# Reshaping a minibinder against a DUF1801 protein

The starting design is an 88-residue helical minibinder that rests mainly its first and third helices against a DUF1801 domain-containing protein from a Flavobacteriales bacterium. Every structure and every effect on binding described here comes from computation, and none has been measured.

Target sequence: MVINNKSSVNRISKKIAFEFVLEALISLDPIVKPMFGCHAIYVEEKIIFMLRNRESEPYDNGVWLATSPQYHTSLERELPSMRSIKLFGGGKTKWQNIPMEADDFEESVFKACEMVLNRDI

Starting binder: NSEPEEEENLEEAYDLQEEIMILIRRGETGSEEYRELRRELVEMVGLLTVRQVREIIRVREEAGFNTLLEVFREVVEEARRAGIRPRQ

The two are predicted to dock like this:
Amino acid sequence: MVINNKSSVNRISKKIAFEFVLEALISLDPIVKPMFGCHAIYVEEKIIFMLRNRESEPYDNGVWLATSPQYHTSLERELPSMRSIKLFGGGKTKWQNIPMEADDFEESVFKACEMVLNRDI
Amino acid sequence: NSEPEEEENLEEAYDLQEEIMILIRRGETGSEEYRELRRELVEMVGLLTVRQVREIIRVREEAGFNTLLEVFREVVEEARRAGIRPRQ
Repeated sequence: MVINNKSSVNRISKKIAFEFVLEALISLDPIVKPMFGCHAIYVEEKIIFMLRNRESEPYDNGVWLATSPQYHTSLERELPSMRSIKLFGGGKTKWQNIPMEADDFEESVFKACEMVLNRDI
Repeated sequence: NSEPEEEENLEEAYDLQEEIMILIRRGETGSEEYRELRRELVEMVGLLTVRQVREIIRVREEAGFNTLLEVFREVVEEARRAGIRPRQ
């Protein structure tokens, strides 16, 4: 039944890590959903990012990008701090992490957002 | 537009799945902690809707989360054998 006021929202929507990503993508009307202990960011019904900042396994904290083969070379050039995700065993997946601990974290994330806005990824 | 309780259950199911993956990565699938988390996820299937179970599976296929997909399929089957079914 309807008990929703904005205080019940704090119970349902856990704090979203790196909210500046949502502001950077605001013109694309991003949708946020919980997923795998993180928040998944959708644009036009496609998942493009996952935002992770958990106490456990902090190596994998950061902004995860869904990649595709056609963009691999440009992604590696533009986002040199990207790395594999250890939670998946380090094997090949379409996901690469811009690590929260990287010295260029915010700069890299803004560049990734710009690439999304330009449809380069 | 799900009911608030349904969203809480989905979030918890995802939290349990992450914890399970962490233990798998650490090689601790023989631990009591792992067994308890699996058991909790089996029970959680009965709190999820059919739509939510389908969504969990679909997203994992799309995102390439193969290990978690295999585990979740096993959990759903274990739940079925125990008479635990997702809600309509």

Binder Tyr14, Glu18, Met21 and Leu68 surround target Phe36, while binder Phe65 lies against target Phe88 and Trp95. Nearby, binder Asp15 and Glu18 form salt bridges with a basic patch made of target Lys14, Arg52 and Arg54.

Each design mutates the parent, meaning the best binder so far, and is compared with it. Residues below belong to the binder unless marked as the target's.

## Design 1: glutamine 17 to arginine, methionine 21 to isoleucine

Q: In helix 1, Gln17 grazes target Phe36 and Met21 rests against it. What happens when both change?

A: Predicted affinity decreases sharply. Arg17 now lies against target Phe36, Ile21 moves to target Phe88, and Ala63 stops packing on target Trp95. Rigid, branched isoleucine may fit less well than methionine, though arginine could also be responsible.

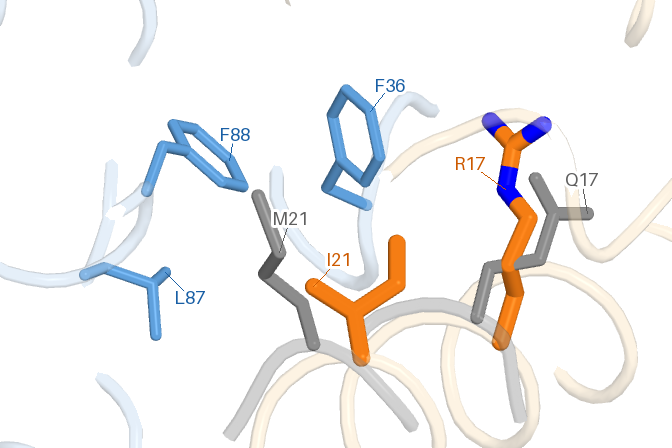
Glutamine 17 to arginine and methionine 21 to isoleucine near target Phe36, Leu87 and Phe88, with old side chains gray, new ones orange and target residues blue. Dashes in these pictures mark polar contacts in a single prediction; a bond that most other predictions lack is treated as absent in the text.

## Design 2: glutamate 11 to lysine, glutamine 17 to isoleucine

Q: Glu11 leans on target Pro34, and Gln17 skims target Phe36. How does this pair fare?

A: The predicted effect is strongly negative. No reliable binding arrangement emerges, so new contacts cannot be read. Lysine might be repelled by target Arg11 and Lys14.

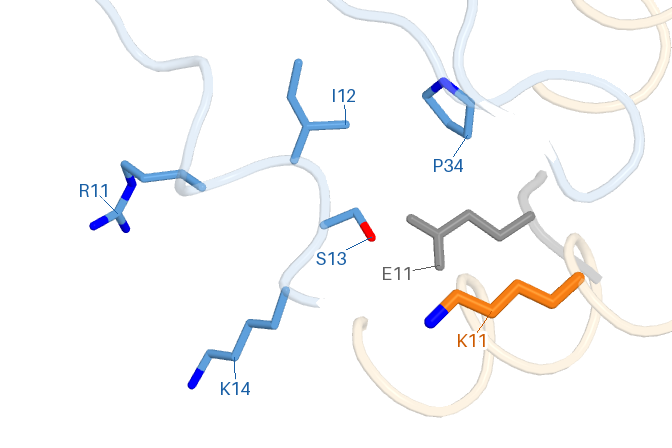
Glutamate 11 to lysine, with target Arg11, Lys14 and Pro34.

## Design 3: aspartate 15 to glutamate, arginine 26 to histidine

Q: Asp15 forms salt bridges with target Lys14 and Arg54, and Arg26 with target Glu57. What do these helix 1 mutations do?

A: They are predicted to weaken binding. Glu15 keeps only the bridge to target Arg54, and His26 offers target Glu57 just a hydrogen bond. Losing these charge pairs plausibly explains the decline.

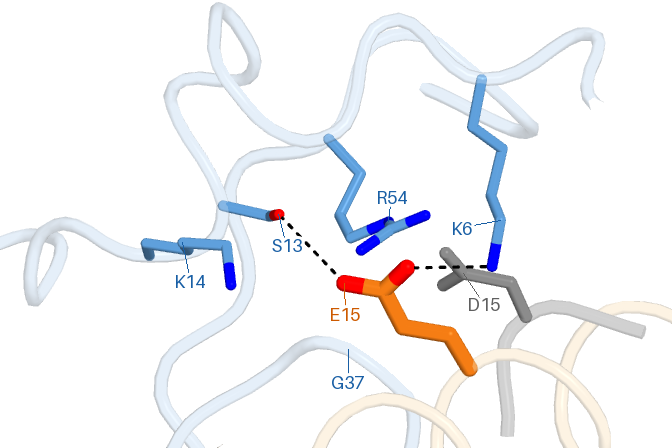
Aspartate 15 to glutamate, with target Lys14 and Arg54.

## Design 4: methionine 21 to glutamate, alanine 63 to leucine

Q: Met21 touches target Phe36. In helix 3, Ala63 touches target Trp95 and makes a backbone hydrogen bond to it. What follows from replacing both?

A: Predicted affinity increases, and this design becomes the parent. The binder shifts, and Leu63 reaches target Phe36 and Ile47 while keeping both interactions with target Trp95. Glu21 lies against target Leu87 and Phe88, hydrogen bonding to the latter's backbone. Leucine probably fills hydrophobic space that alanine leaves empty, but either mutation could supply the gain.

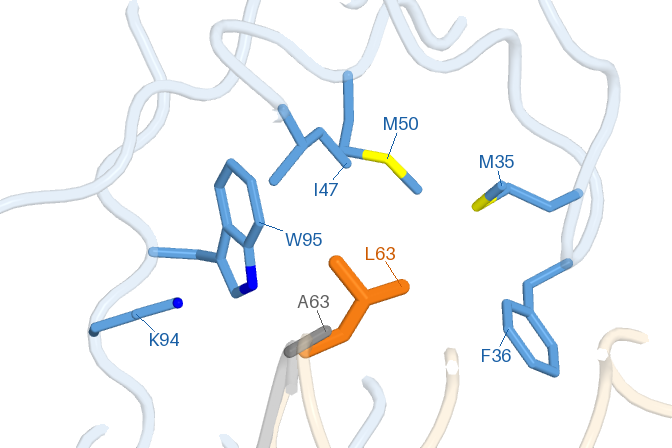
Alanine 63 to leucine, with target Phe36, Ile47 and Trp95.

## Design 5: glutamate 62 to glutamine, phenylalanine 65 to valine

Q: Glu62 makes a backbone hydrogen bond to target Lys94. Phe65, in the following loop, contacts target Phe36, Phe88 and Trp95. What is the result?

A: Predicted affinity falls steeply, and the binder's placement becomes uncertain. Glutamine can make the same backbone bond, so the likelier cause is valine, which is too small to span the aromatic cluster.

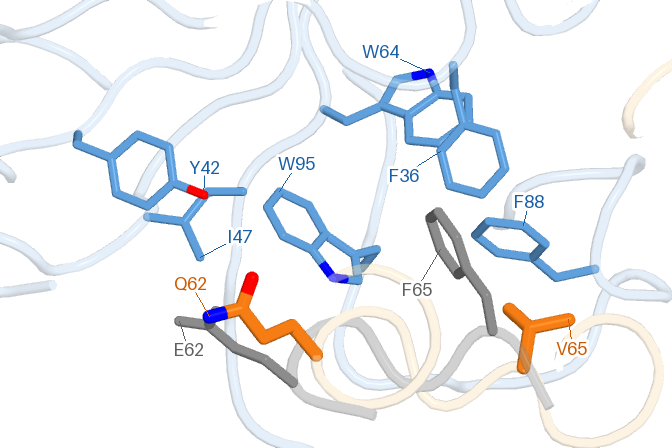
Glutamate 62 to glutamine and phenylalanine 65 to valine, with target Phe36, Tyr42, Phe88 and Trp95.

## Design 6: glutamate 18 to aspartate, glutamate 62 to arginine

Q: Glu18 bridges target Arg52 and Arg54 beside target Phe36 and Gly37, while Glu62 bonds through the backbone to target Lys94. How do a shorter acid and a reversed charge perform?

A: The pair is predicted to weaken binding greatly, leaving no trustworthy complex. Aspartate may fall short of the target's arginines, and Arg62 may repel target Lys94.

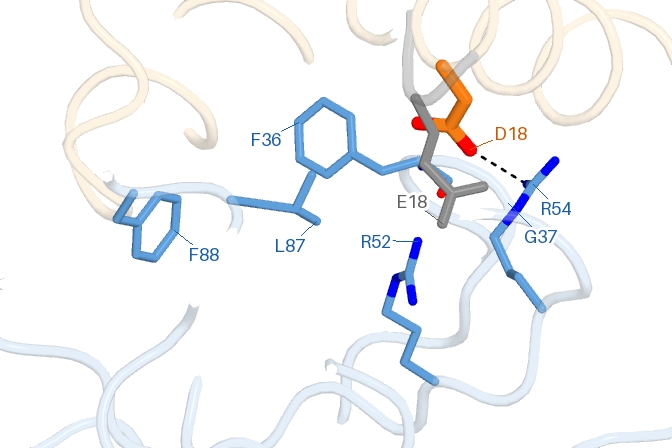
Glutamate 18 to aspartate, with target Phe36, Arg52 and Arg54.

## Design 7: glutamate 8 to glutamine, glutamine 17 to lysine

Q: In this parent, Glu8 has no lasting target contact and Gln17 rests on target Phe36. What does a more positive helix 1 do?

A: The predicted effect is severely negative, with no dependable docking. Added positive charge may suit the target's basic patch poorly, though no contacts are available to confirm this.

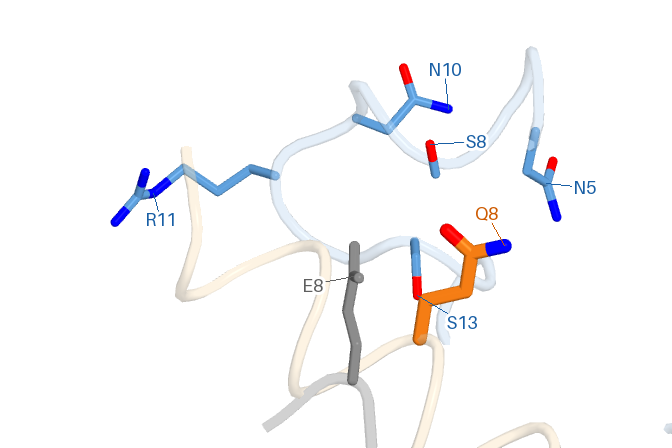
Glutamate 8 to glutamine, with target Asn10, Arg11 and Ser13.

## Design 8: glutamate 40 to serine, arginine 60 to alanine

Q: Glu40, in helix 2, makes no steady target contact. Arg60, in helix 3, lies against target Phe36. What does shortening both do?

A: It is predicted to strengthen binding, and both mutations are carried forward. Ser40 stays clear of the target, and Ala60 only brushes target Phe36. Removing a bulky charge beside a hydrophobic surface may help, but no new contact explains the gain.

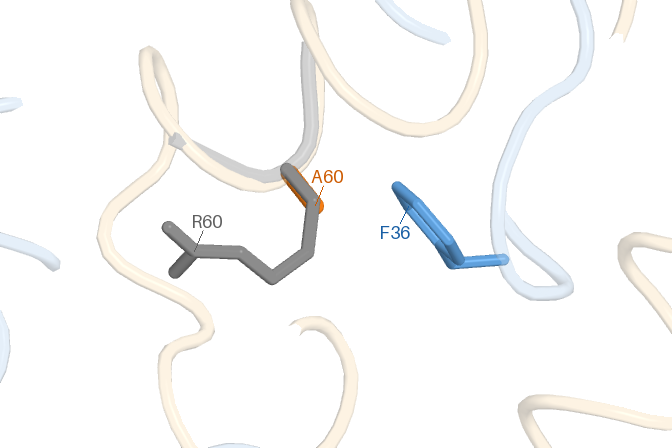
Arginine 60 to alanine, with target Phe36.

## Design 9: glutamate 55 to histidine, leucine 68 to valine

Q: Glu55, in helix 3, has no steady target partner, while Leu68, in helix 4, touches target Phe36 and Phe88. How does binding respond?

A: The predicted effect is positive, making this the new parent. His55 remains off the interface, and Val68 keeps both aromatic partners. Phe65 gains target Met50, although Glu21 loses target Leu87 and its hydrogen bond to target Phe88. The smaller valine may let Phe65 settle deeper, though its effect is not isolated.

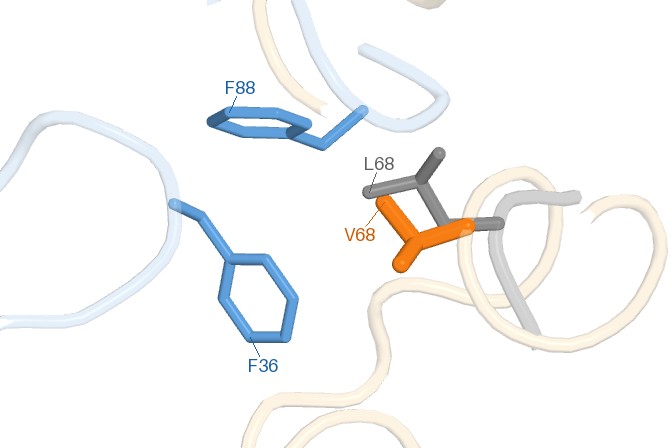
Leucine 68 to valine, with target Phe36 and Phe88.

## Design 10: glutamine 17 to leucine, phenylalanine 65 to leucine

Q: Gln17 touches target Phe36, and Phe65 now contacts target Phe36, Met50, Trp64, Phe88 and Trp95. What do leucines do here?

A: Predicted affinity decreases greatly. Leu17 keeps target Phe36, but Leu65 reaches only target Phe36 and Phe88. Hydrophobic character alone apparently cannot replace the ring's reach.

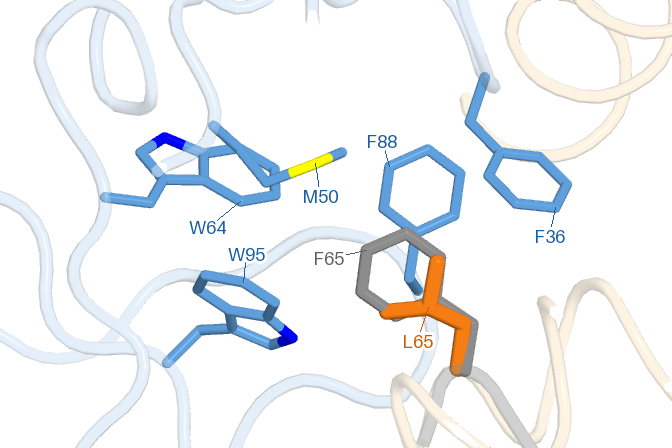
Phenylalanine 65 to leucine, with target Phe36, Met50, Trp64, Phe88 and Trp95.

## Design 11: glutamate 21 to arginine, phenylalanine 65 to histidine

Q: Glu21 lies on target Phe88, and Phe65 fills the aromatic pocket. What comes of a reversed charge and a different ring?

A: A large decrease in affinity is predicted. The binder shifts, and Arg21 pairs with target Glu57 but also approaches the like-charged target Arg52. His65 loses target Met50, Trp64 and Trp95, probably because its ring is smaller and more polar.

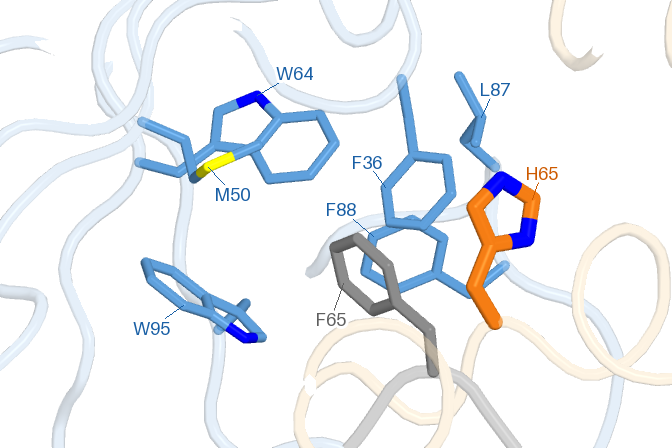
Phenylalanine 65 to histidine, with target Phe36, Met50, Trp64, Phe88 and Trp95.

## Design 12: tyrosine 14 to histidine, arginine 26 to isoleucine

Q: Tyr14 covers target Pro34, Met35 and Phe36, and Arg26 pairs with target Glu57. What happens when these helix 1 residues change?

A: The mutations are predicted to weaken binding severely, and the binder finds no convincing position. Histidine probably covers less of the hydrophobic stretch, and isoleucine cannot form a salt bridge.

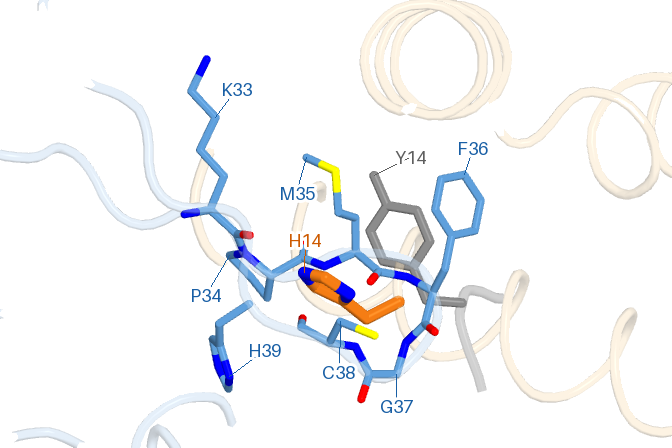
Tyrosine 14 to histidine, laid onto the parent's pose, with target Pro34, Met35 and Phe36.

## Design 13: leucine 63 to phenylalanine, phenylalanine 65 to leucine

Q: Leu63 packs against target Met35, Phe36, Ile47 and Met50, with Phe65 in the adjoining pocket. What if they trade side chains?

A: The predicted effect is strongly negative. Phe63 touches only target Ile47 and Trp95, and Leu65 only target Phe36 and Phe88. The composition is unchanged, which suggests that each site needs its own shape.

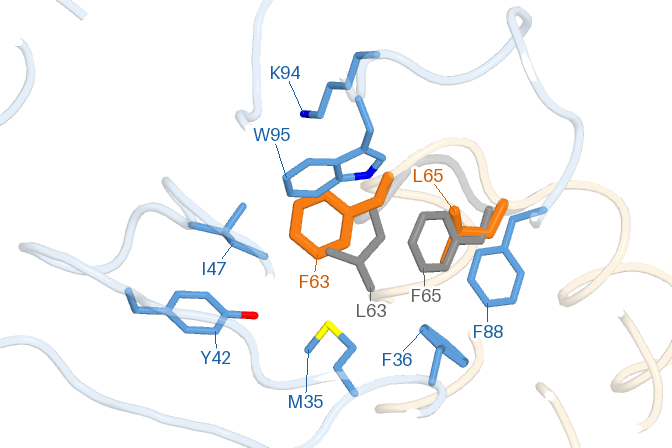
Leucine 63 to phenylalanine and phenylalanine 65 to leucine, with target Phe36, Ile47, Phe88 and Trp95.

## Design 14: glutamate 8 to tyrosine, valine 59 to leucine

Q: Glu8 has no steady partner, and Val59, in helix 3, touches target Met35 and Phe36. What do larger side chains bring?

A: Predicted affinity decreases. Tyr8 finds no lasting contact, and Leu59 keeps valine's partners. The extra bulk may nudge helix 1, since Tyr14 loses target Pro34 and Gln17 loses target Phe36.

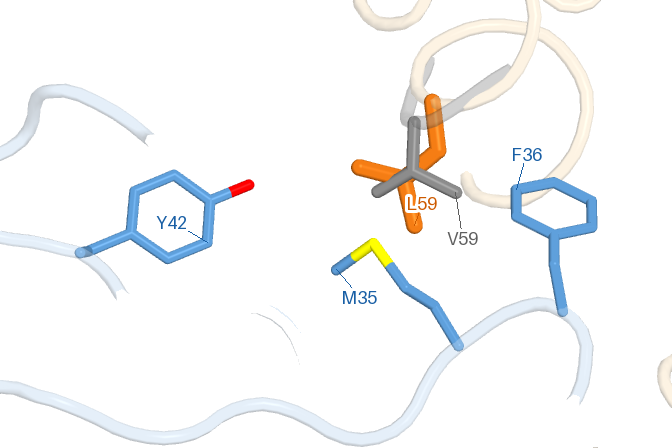
Valine 59 to leucine, with target Met35, Phe36 and Tyr42.

## Design 15: glutamate 21 to isoleucine, arginine 26 to asparagine

Q: Glu21 rests on target Phe88, and Arg26 bridges to target Glu57. How does removing both charges play out?

A: Binding is predicted to weaken greatly. Ile21 still touches target Phe88, but Asn26 loses steady contact with the target. The missing salt bridge is a likely cause, although Ile21 also appears in the unfavorable design 1.

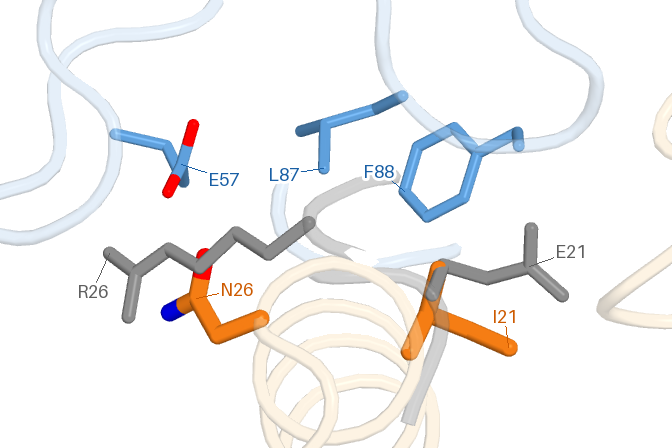
Glutamate 21 to isoleucine and arginine 26 to asparagine, with target Glu57, Leu87 and Phe88.

## Design 16: glutamate 18 to tyrosine, arginine 25 to serine

Q: Glu18 pairs with target Arg52 and Arg54. Arg25 pairs with target Glu57 and lies against target Leu87 and the like-charged Lys86. What is the net effect?

A: Predicted affinity is essentially unchanged, so the parent stays. Tyr18 packs against target Phe36, Gly37 and both arginines, hydrogen bonding to target Arg52, while Ser25 makes only glancing contacts. New packing and relief from repulsion may offset the lost salt bridges.

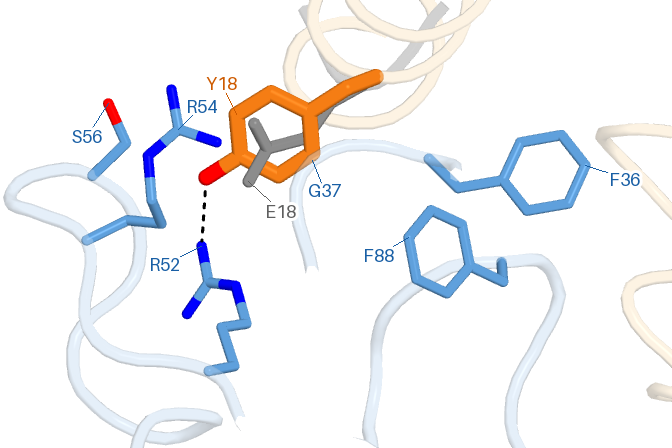
Glutamate 18 to tyrosine, with target Phe36, Gly37, Arg52 and Arg54.

## Design 17: glutamate 21 to lysine, alanine 60 to isoleucine

Q: Glu21 touches target Phe88, and Ala60 brushes target Phe36. How do these replacements compare?

A: The predicted effect is negative. Lys21 adds packing and a hydrogen bond to the backbone of target Leu87. Ile60 presses on target Phe36, while Ile56 and Val59 lose it. Bulk at position 60 may displace its neighbors, consistent with design 8.

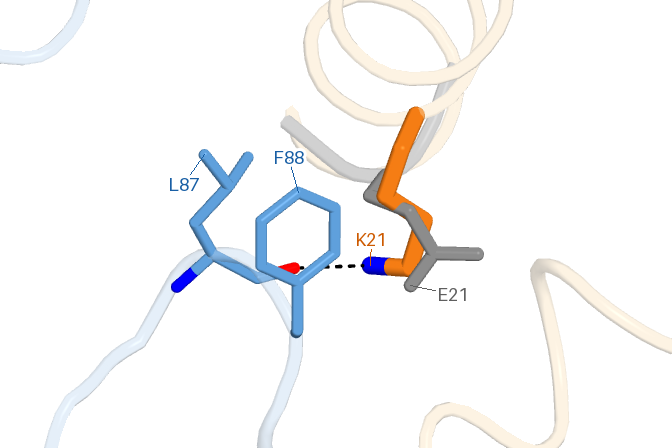
Glutamate 21 to lysine, with target Leu87 and Phe88.

## Design 18: phenylalanine 65 to isoleucine, threonine 67 to serine

Q: Phe65 occupies the aromatic pocket, and Thr67, in helix 4, grazes target Phe88 and Gly89. What do smaller residues do?

A: They are predicted to weaken binding. Ser67 settles against target Phe88, but Ile65 misses target Met50, Trp64 and Trp95. The pocket again seems underfilled.

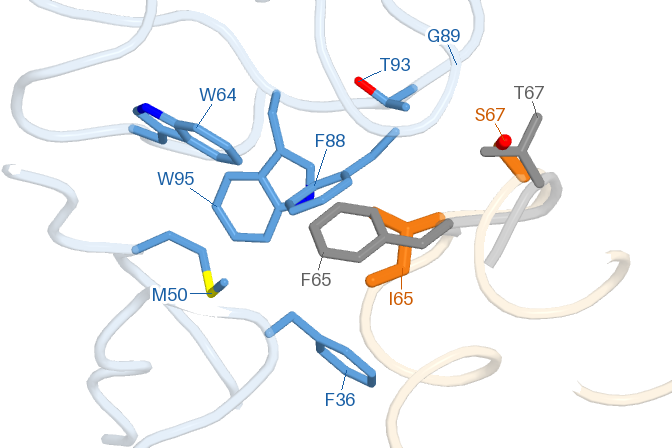
Phenylalanine 65 to isoleucine and threonine 67 to serine, with target Phe36, Met50, Trp64, Phe88 and Trp95.

## Design 19: leucine 63 to arginine, phenylalanine 65 to glutamate

Q: Leu63 and Phe65 both contact target Phe36 and Met50 and the surrounding hydrophobic residues. What happens when they become charged?

A: Predicted affinity decreases sharply. The binder adopts a different position, where neither new residue holds a target contact. Burying these charges in a nonpolar pocket is probably too costly.

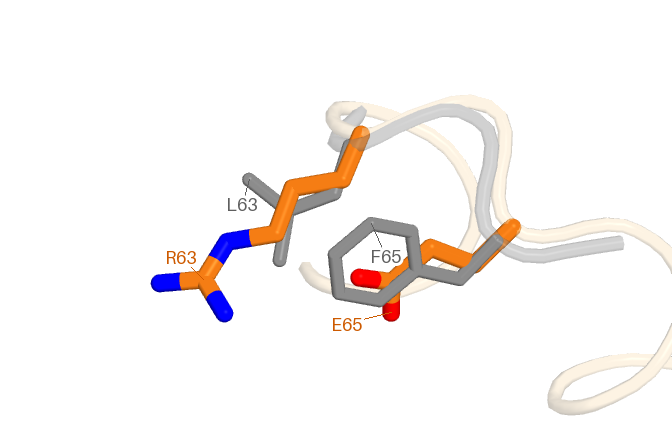
Leucine 63 to arginine and phenylalanine 65 to glutamate, with the old binder laid onto the new pose and no target residue close enough to draw.

## What this target wants from a binder

Design 9 is the best overall, with a confidently modelled interface and much higher predicted affinity than the start. It carries Glu21, Ser40, His55, Ala60, Leu63 and Val68.

Final binder: NSEPEEEENLEEAYDLQEEIEILIRRGETGSEEYRELRRSLVEMVGLLTVRQVRHIIRVAEELGFNTVLEVFREVVEEARRAGIRPRQ

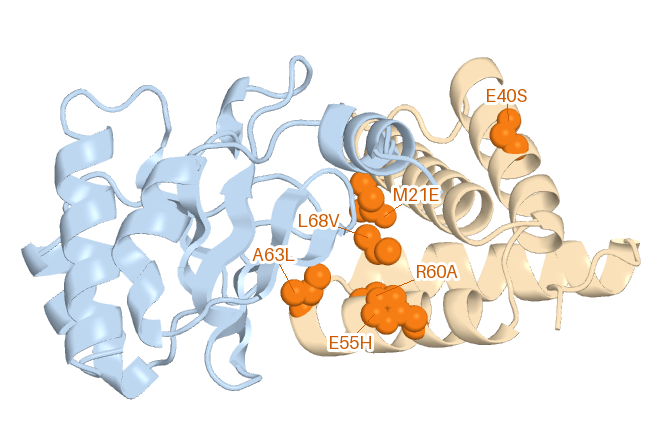
The final complex, with the target pale blue, the binder pale orange and the side chains that differ from the start as orange spheres.

Because mutations come in pairs, preferences at single positions are inferences. The predictions favor a close hydrophobic fit around target Phe36, supplied by Tyr14, Ile56, Val59, Leu63, Phe65 and Val68. Leucine suits position 63, while position 65 appears to need phenylalanine's large nonpolar ring to reach target Met50, Trp64 and Trp95. Position 60 seems best kept small.

Along helix 1, the predictions favor Asp15 and Glu18 facing the target's basic patch, Arg26 facing target Glu57, glutamine at 17 and glutamate at 21. Tyrosine at 18 is tolerated alongside serine at 25. They disfavor added positive charge at 11, 17 or 21, extra bulk at 59 or 60, and smaller or charged side chains in the aromatic pocket at 65.